# Fitting a nanobody to an archaeal RNase P protein

How do you cover a greasy patch that is fringed with positive charge? On archaeal ribonuclease P protein component 1, the site of interest mixes isoleucines, leucines and a phenylalanine with lysines and arginines. A binder has to shield the nonpolar surface while leaving charged and polar groups access to water or a suitable partner.

The target sequence: MEFNKKRLAISELIGLDVKIIESENRLNMGIKGKIIDETKNMFIIKTKETRKKIIKDQCVFEFKFNGKNIQINGKSLSVRPEERIKQR

The starting binder, a 122-residue nanobody: EVQLVESGGGLVQPGGSLTLSCAASGSILVIFATAWYRQAPGKKRELVAGISILGRTSYMDSVKGRFTISRDNAKNSVYLQMNSLRAEDTAVYYCAALILRDSPDNGLKSYWGQGTLVTVSS

Computed backbone of the complex, before any changes:
Amino acid sequence: MEFNKKRLAISELIGLDVKIIESENRLNMGIKGKIIDETKNMFIIKTKETRKKIIKDQCVFEFKFNGKNIQINGKSLSVRPEERIKQR
Amino acid sequence: EVQLVESGGGLVQPGGSLTLSCAASGSILVIFATAWYRQAPGKKRELVAGISILGRTSYMDSVKGRFTISRDNAKNSVYLQMNSLRAEDTAVYYCAALILRDSPDNGLKSYWGQGTLVTVSS
Repeated sequence: MEFNKKRLAISELIGLDVKIIESENRLNMGIKGKIIDETKNMFIIKTKETRKKIIKDQCVFEFKFNGKNIQINGKSLSVRPEERIKQR
Repeated sequence: EVQLVESGGGLVQPGGSLTLSCAASGSILVIFATAWYRQAPGKKRELVAGISILGRTSYMDSVKGRFTISRDNAKNSVYLQMNSLRAEDTAVYYCAALILRDSPDNGLKSYWGQGTLVTVSS
């Protein structure tokens, strides 16, 4: 059964390139890749070699938009994608 | 700080057109997503259309082909072109956006405008 996937969550971060610039887990430092999946607490990041499961609230992430590097604290991303824009 | 201001609402006859605008101002680093919601009296607020930072769009079924969402990143603005308006489109329309402020907390937050009334009536 194909669930309602046609209602794409516009606040999803899937497809964005990302780099981990700070992490409580030092093994995650410098990981970069493309976000391919997302839950409330985790990203799945595709690197050149493998998929990495990354706990959002342990990290600061760097995104590149319009030629600018933008740093985002992962704690603020620890919300389900479909709920993210609704929060006040 | 950060404000969203809607404009473009009004009274229009069935079959007419309106363009809603939403301008974001304040200490903004990035707008990740913007959406238009609407709420008619006595009804739940519903998502009408949205646009992501990657440009992916989404529309509720009843407005597909009639409404078009777009954004102008240089102006921090988002637009909703509404064509072939029907009485059922009558509602207060709200702009909402997921925004990263230029502030020390580096957190994404959602912001909402005050709403603009669209009335479709003979």

Residues are numbered sequentially along each chain, not by an antibody convention. Structures and outcomes alike are computed, not measured: each effect reflects how a structure predictor scores the interface.

In the starting model, Val30 and Phe32 of the binder's CDR1 loop join Ile53 of CDR2 around target Phe65. In CDR3, Leu98 meets target Arg84, Leu100 meets target Ile72, and Leu108 meets target Leu77. The binder's Ser110 and Trp112 lie along the target's C-terminal tail. Each design is made from the running best, initially this starting sequence, and compared with it.

## Design 1: N106G

N106G scores about the same as the start, which remains the running best. Asn106 in CDR3 only grazes target Gln71, Ile72, Asn73 and Ser76, and glycine makes no consistent contact. Binder Leu108 also loses its backbone hydrogen bond to target Ser76, at no evident cost.

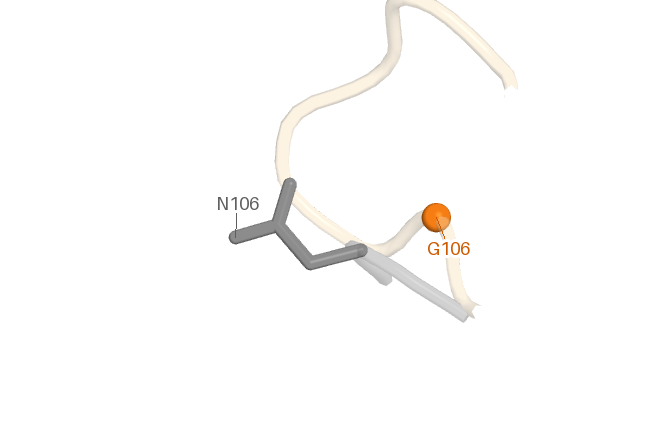
N106G, with the old binder laid onto the new pose, the old side chain gray and the new residue orange; target residues, blue in close-ups, are too distant to be drawn here. Each close-up shows one of several predicted models, with close polar atoms joined by dashes; only those that persist from model to model count as bonds in the text.

## Design 2: A96W

A96W is disfavored by the calculation. At the base of CDR3, Ala96 rests against target Ile85, whereas the tryptophan variant cannot be placed reliably. A plausible reading is that a space suited to a methyl group cannot take an indole ring.

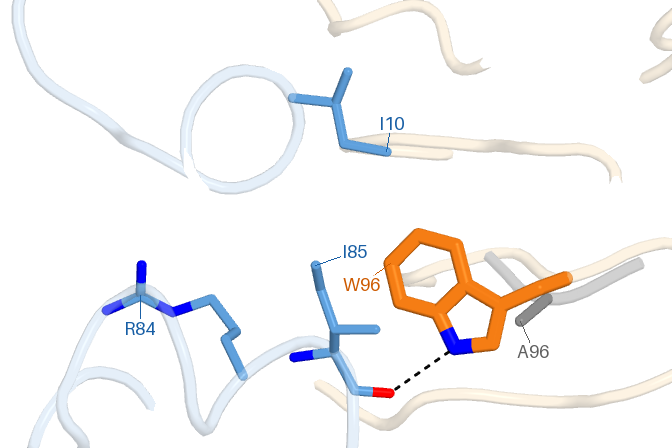
A96W with target Ile10, Arg84 and Ile85.

## Design 3: L98I

L98I scores above the start and becomes the running best. Leucine at this CDR3 position contacts target Arg84; isoleucine keeps that contact and adds target Ser11 and Ile85. The two side chains are the same size, but isoleucine branches closer to the backbone, which may fit this surface better in the present loop.

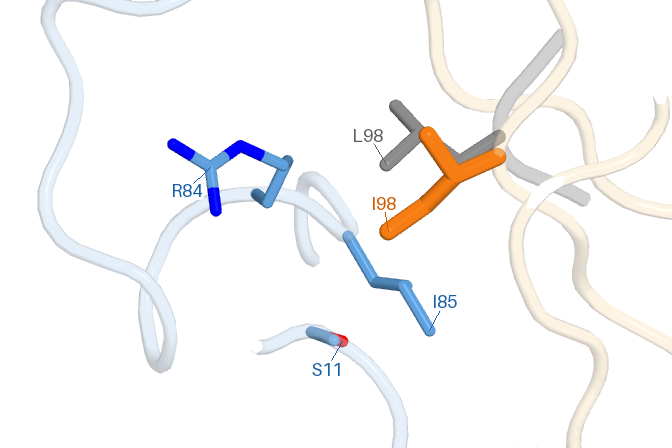
L98I with target Ser11, Arg84 and Ile85.

## Design 4: G107M

The calculation favors G107M, which is carried forward alongside L98I. Gly107 in CDR3 only brushes target Ser76, while methionine lies across target Asn73, Lys75 and Ser76, where a strand leads into a helix. Even polar residues offer carbon atoms to rest against, and a long, flexible side chain probably takes advantage of them. Binder Asn106 also gains contact with target Gln71, although binder Leu47 and Ile98 lose target Arg7 and Ser11, respectively.

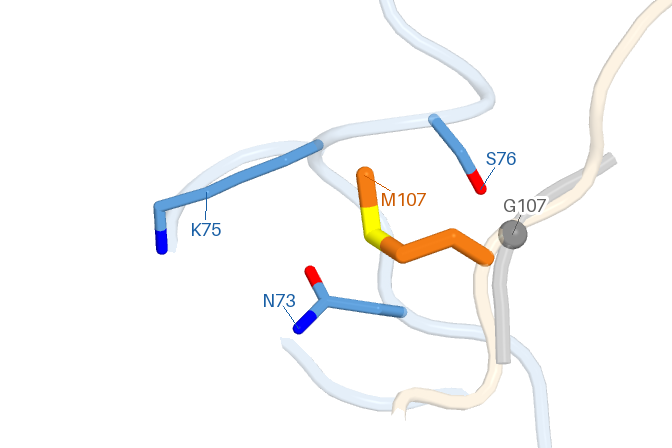
G107M with target Asn73, Lys75 and Ser76.

## Design 5: A33Q/N106L

A33Q/N106L scores far below the running best. Before the edits, Ala33 in CDR1 sits lightly against target Ile10 and Ser11, while Asn106 in CDR3 contacts target Gln71 and Ile72 and shares a backbone hydrogen bond with target Asn73. The variant has no trustworthy placement. Glutamine may crowd a small space, or leucine may suit the strand poorly, but the two effects cannot be separated.

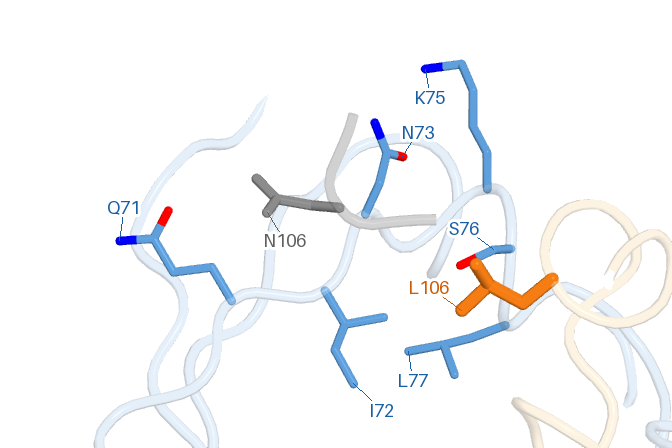
N106L, laid onto the earlier design's pose, with target Gln71, Ile72, Asn73 and nearby residues.

## Design 6: I53V

I53V is strongly disfavored. Ile53 in CDR2 leans on the ring of target Phe65, and with valine the prediction no longer settles on a binding geometry. Only one carbon is removed, which suggests that this hydrophobic contact depends on reach.

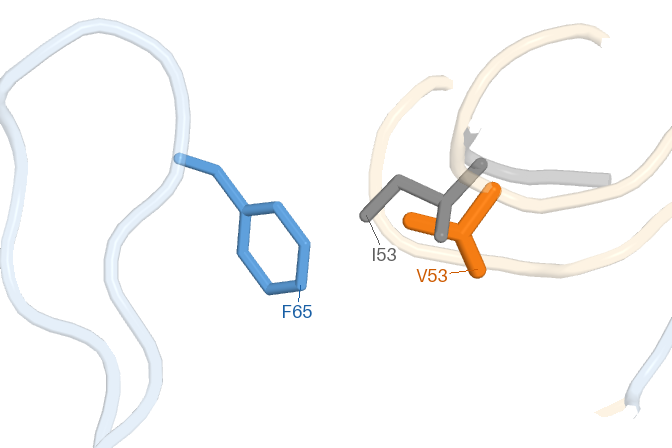
I53V, laid onto the earlier design's pose, with target Phe65.

## Design 7: L108F

With L108F, the design scores far below the running best. Leu108 in CDR3 touches target Ile72 and hydrogen-bonds through its backbone to target Ser76. Phenylalanine keeps the first contact and adds target Leu77, and binder Phe32 gains target Ser11, but the hydrogen bond disappears. Design 1 loses that bond harmlessly, so an awkward fit of the rigid ring may matter more than the bond itself.

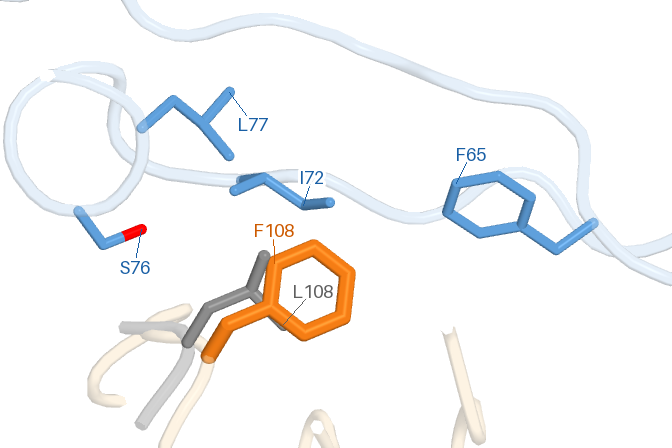
L108F with target Phe65, Ile72, Ser76 and Leu77.

## Design 8: I98Y

The calculation disfavors I98Y. Tyrosine maintains this CDR3 position's contact with target Arg84 and forms a hydrogen bond to the backbone of target Ser76. However, it gives up target Ile85, and binder Ser110 loses its hydrogen bond to the backbone of target Lys86. The new polar bond apparently does not repay a poorer fit along the tail.

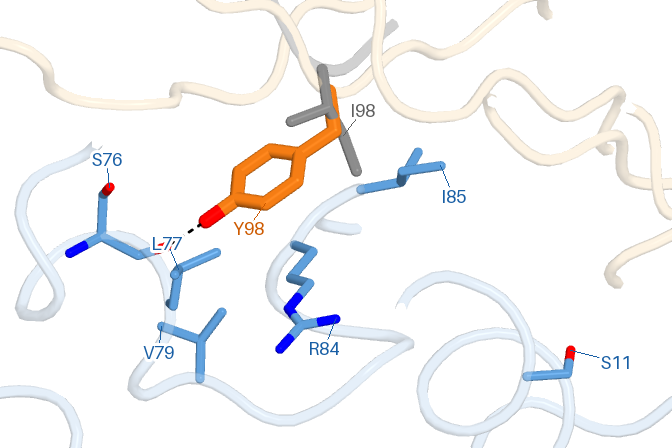
I98Y with target Ser11, Ser76, Leu77, Val79, Arg84 and Ile85.

## Design 9: I53M

I53M scores about level with the running best and is not kept. Methionine takes over isoleucine's contact with target Phe65, and framework Leu47 regains target Arg7. Set beside the valine result, this suggests that the CDR2 position needs enough nonpolar length but can do without branching.

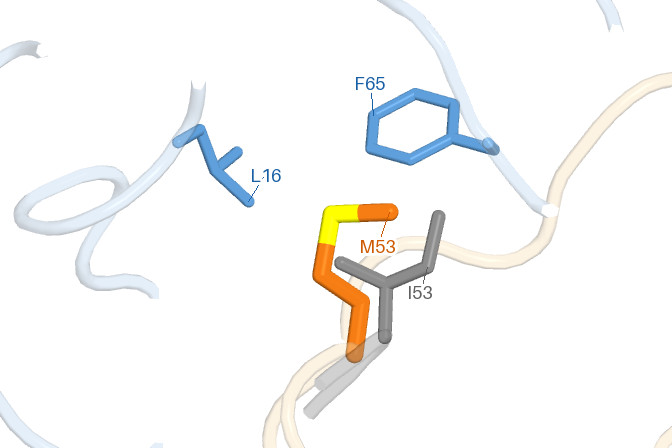
I53M with target Leu16 and Phe65.

## Design 10: L100E/S110Q

L100E/S110Q, a pair of CDR3 edits, is heavily disfavored. In the running best, Leu100 skims target Ile70, Gln71 and Ile72, while Ser110 nestles against target Ile85 and Lys86 and hydrogen-bonds to the latter's backbone. The variant's pose is too uncertain to read. A charge beside two isoleucines could be costly, as could a longer side chain against the tail, and either edit or both may be responsible.

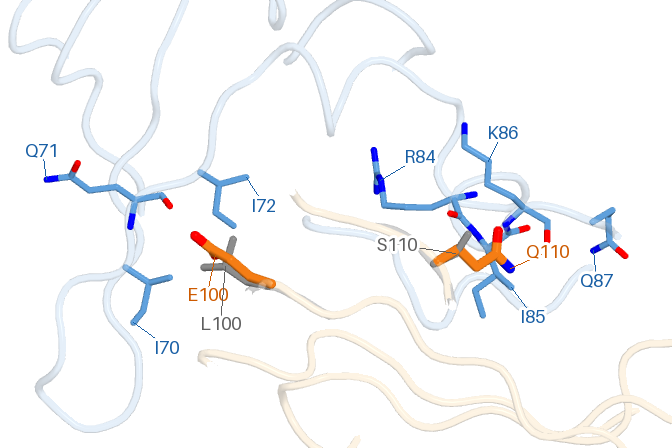
L100E/S110Q, laid onto the earlier design's pose, with target Ile70 to Ile72 and Arg84 to Gln87.

## Design 11: I98L/R101P

I98L/R101P scores above the running best and replaces it. The restored Leu98 keeps target Arg84 but lets go of target Ile85, and neither arginine nor proline at binder position 101 makes a lasting contact. Elsewhere, binder Phe32 gains target Ile70 and binder Leu47 gains target Arg7, while binder Tyr37 loses target Ile85. Proline restricts the backbone and might help shape CDR3, though this pair alone cannot show which edit helps.

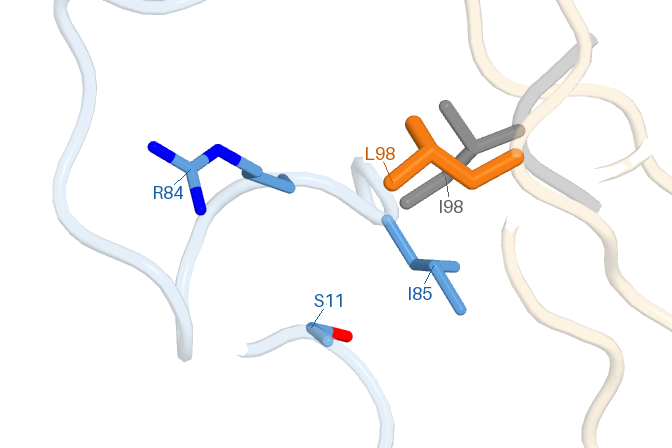
I98L with target Ser11, Arg84 and Ile85.

## Design 12: S52D

S52D is neither favored nor disfavored, so serine stays. Ser52 in CDR2 sits against target Ile10, which aspartate only grazes. Binder Arg56 gains a hydrogen bond to the backbone of target Glu12, and binder Tyr37 and Leu98 pick up target Ile85. Meanwhile, binder Phe32 and Leu47 lose target Ile70 and Arg7, respectively, so gains and losses may cancel.

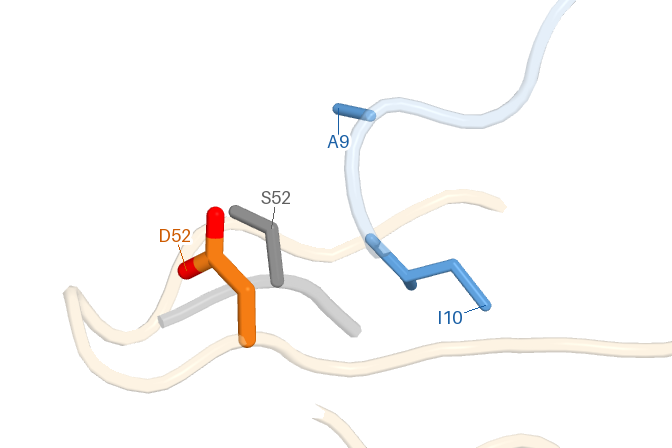
S52D with target Ala9 and Ile10.

## Design 13: G50Y/Y59R

G50Y/Y59R scores far below the running best. In CDR2, Gly50 lies just within reach of target Ile10, and Tyr59 has no stable contact. After the edits the binder shifts, with Tyr50 merely brushing target Ala9 and Glu12, and Arg59 brushing target Phe3. Binder Leu98 gains target Ile85, but binder Phe32, Ser52 and Asn106 lose target Ile70, Ile10 and Gln71, respectively. A ring in place of glycine could be pushing the partners out of register, although the arginine's role is not isolated.

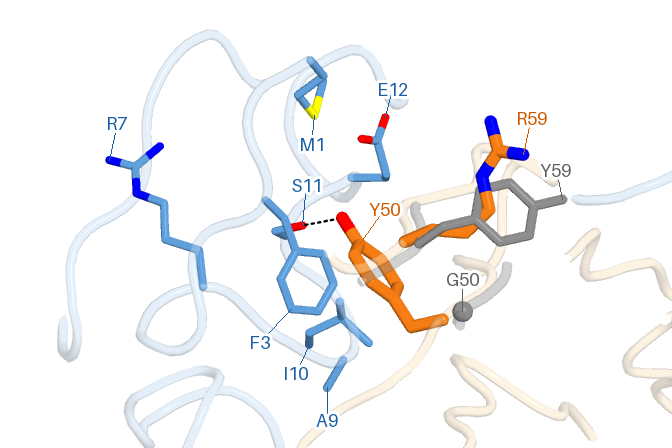
G50Y/Y59R with target residues including Phe3, Ala9, Ile10 and Glu12.

## Design 14: L54F

L54F makes no appreciable difference and is left behind. Leu54 in CDR2 contacts target Leu16, and phenylalanine covers both that residue and target Gly15. There seems to be room for a ring here, but little reward for it.

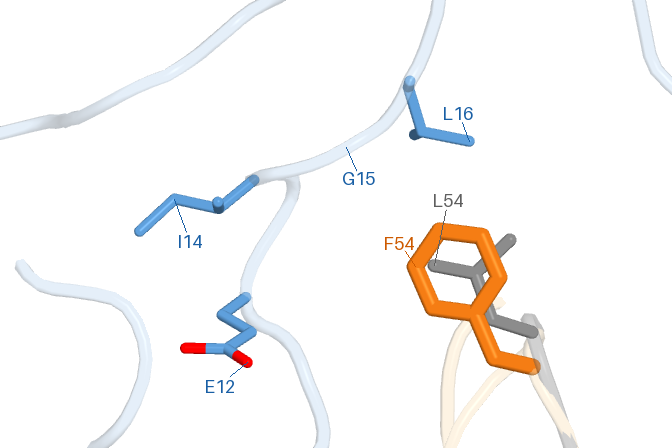
L54F with target Glu12, Ile14, Gly15 and Leu16.

## Design 15: L98I

L98I, now in the presence of Pro101 and Met107, scores about the same as the running best, so leucine stays. Isoleucine again adds target Ser11 and Ile85 to the contact with target Arg84, but binder Phe32 loses target Ile70. Its earlier advantage appears to depend on the surrounding loop. With the two side chains tied here, R101P is the likely source of the gain in design 11.

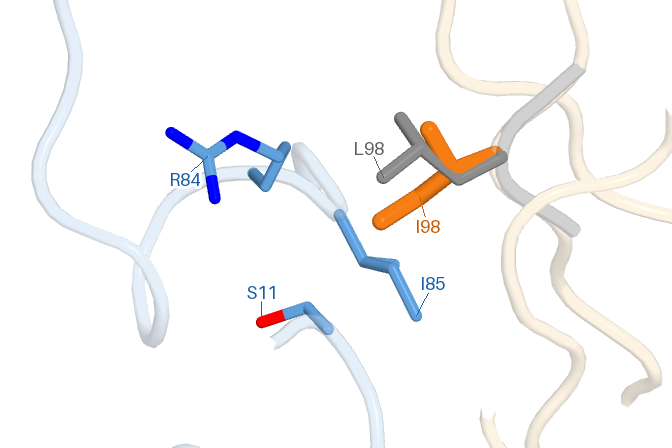
L98I with target Ser11, Arg84 and Ile85.

## Design 16: M107G

The calculation strongly disfavors M107G. Methionine's contacts with target Asn73, Lys75 and Ser76 shrink to a faint touch on the serine, and binder Phe32 loses target Ile70. This reversal agrees with design 4 and points to Met107 as a major contributor to predicted binding.

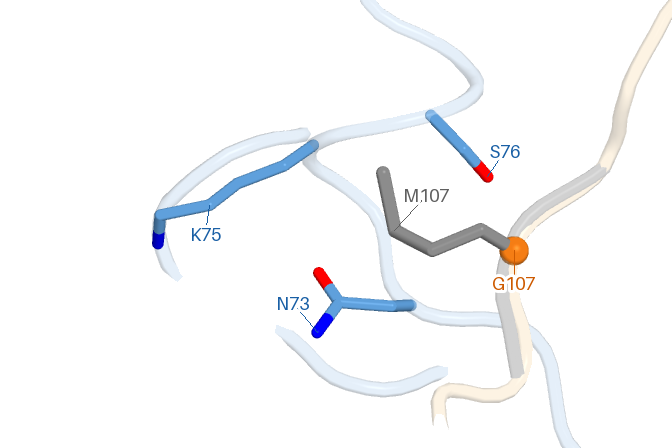
M107G with target Asn73, Lys75 and Ser76.

## Design 17: I51V

I51V scores on a par with the running best and is not adopted. Both side chains at this CDR2 position make only marginal contact with target Ile10. The same shortening is very costly at binder position 53, presumably because that residue engages the target directly.

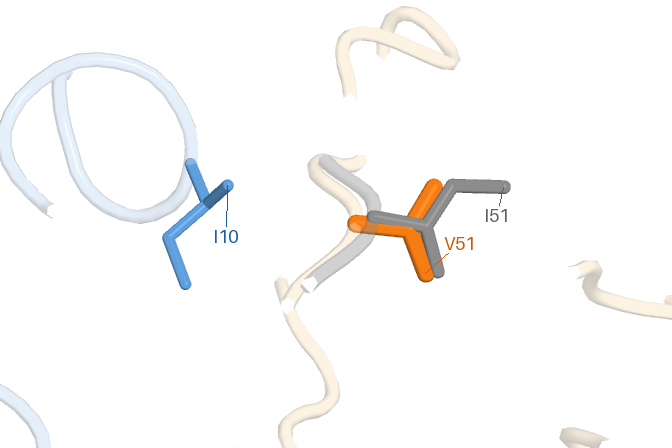
I51V with target Ile10.

## Design 18: N106G

N106G, applied to the current loop, scores below the running best. Glycine preserves the backbone hydrogen bond with target Asn73 but loses asparagine's contacts with target Gln71 and Ile72. Binder Phe32 loses target Ile70, and binder Ser110 and Trp112 lose their hydrogen bonds to the backbone of target Lys86, with Ser110 switching to target Gln87. The edit is neutral in design 1, probably because the asparagine there has so little contact to lose.

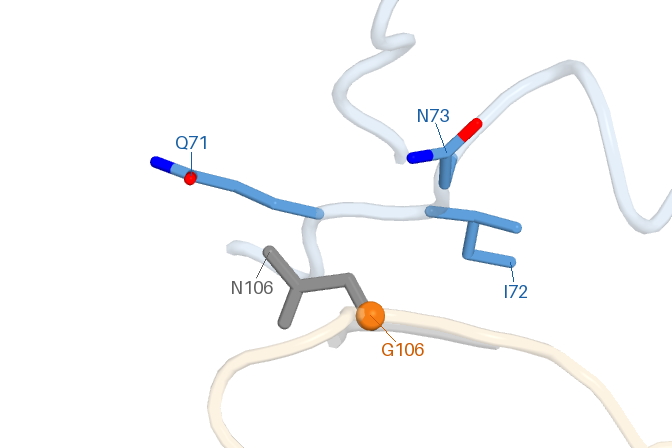
N106G with target Gln71, Ile72 and Asn73.

## Design 19: S52A/Y59K

S52A/Y59K scores roughly even with the running best, which stands. In CDR2, alanine loosens serine's contact with target Ile10, and lysine just reaches target Phe3, where tyrosine has no steady partner. Framework Arg45 gains a hydrogen bond to the backbone of target Arg88 as binder Trp112 loses contact with that residue. These small exchanges may offset one another.

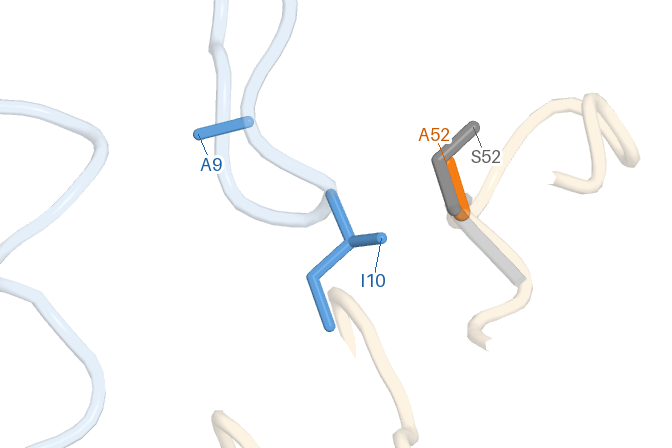
S52A with target Ala9 and Ile10.

## What this target wants from a binder

The best overall is design 11, which differs from the start by R101P/G107M, position 98 having returned to leucine. It scores far above the start, and its predicted interface is moderately confident.

Its sequence: EVQLVESGGGLVQPGGSLTLSCAASGSILVIFATAWYRQAPGKKRELVAGISILGRTSYMDSVKGRFTISRDNAKNSVYLQMNSLRAEDTAVYYCAALILPDSPDNMLKSYWGQGTLVTVSS

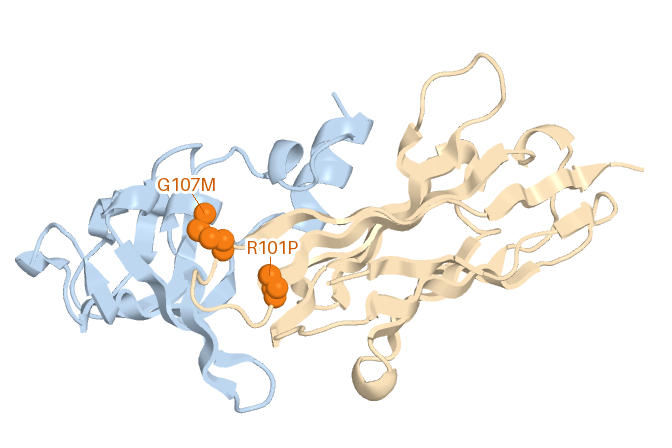
The whole final complex, with the target pale blue, the binder pale orange and the side chains that differ from the start as orange spheres.

The predictions favor a nonpolar cover over target Phe65, Ile70 and Ile72, supplied by binder Val30, Phe32, Ile53 and Leu100. Binder position 53 appears to need the reach of isoleucine or methionine. Along target Gln71 to Leu77, they favor a closely fitted stretch of CDR3: asparagine over glycine at 106, a long, flexible methionine at 107, and leucine over phenylalanine at 108. Proline at binder position 101 seems to help indirectly.

Near the target's C-terminus, the preferred binder has a small residue at 96 and leucine or isoleucine at 98, with Ser110 and Trp112 hydrogen-bonding to the tail's backbone. At the charged rim, framework Asp61 forms a modelled salt bridge with target Lys6, though no edit tests it. Binder positions 51, 52 and 54 tolerate the substitutions tried without gaining from them.

The predictions argue against aromatic bulk at binder positions 96, 98 and 108, valine at 53 and glycine at 107. They also disfavor A33Q/N106L, L100E/S110Q and G50Y/Y59R, each as a pair. Extra contacts alone do not earn a better prediction on this surface, where side-chain length and shape seem to matter more.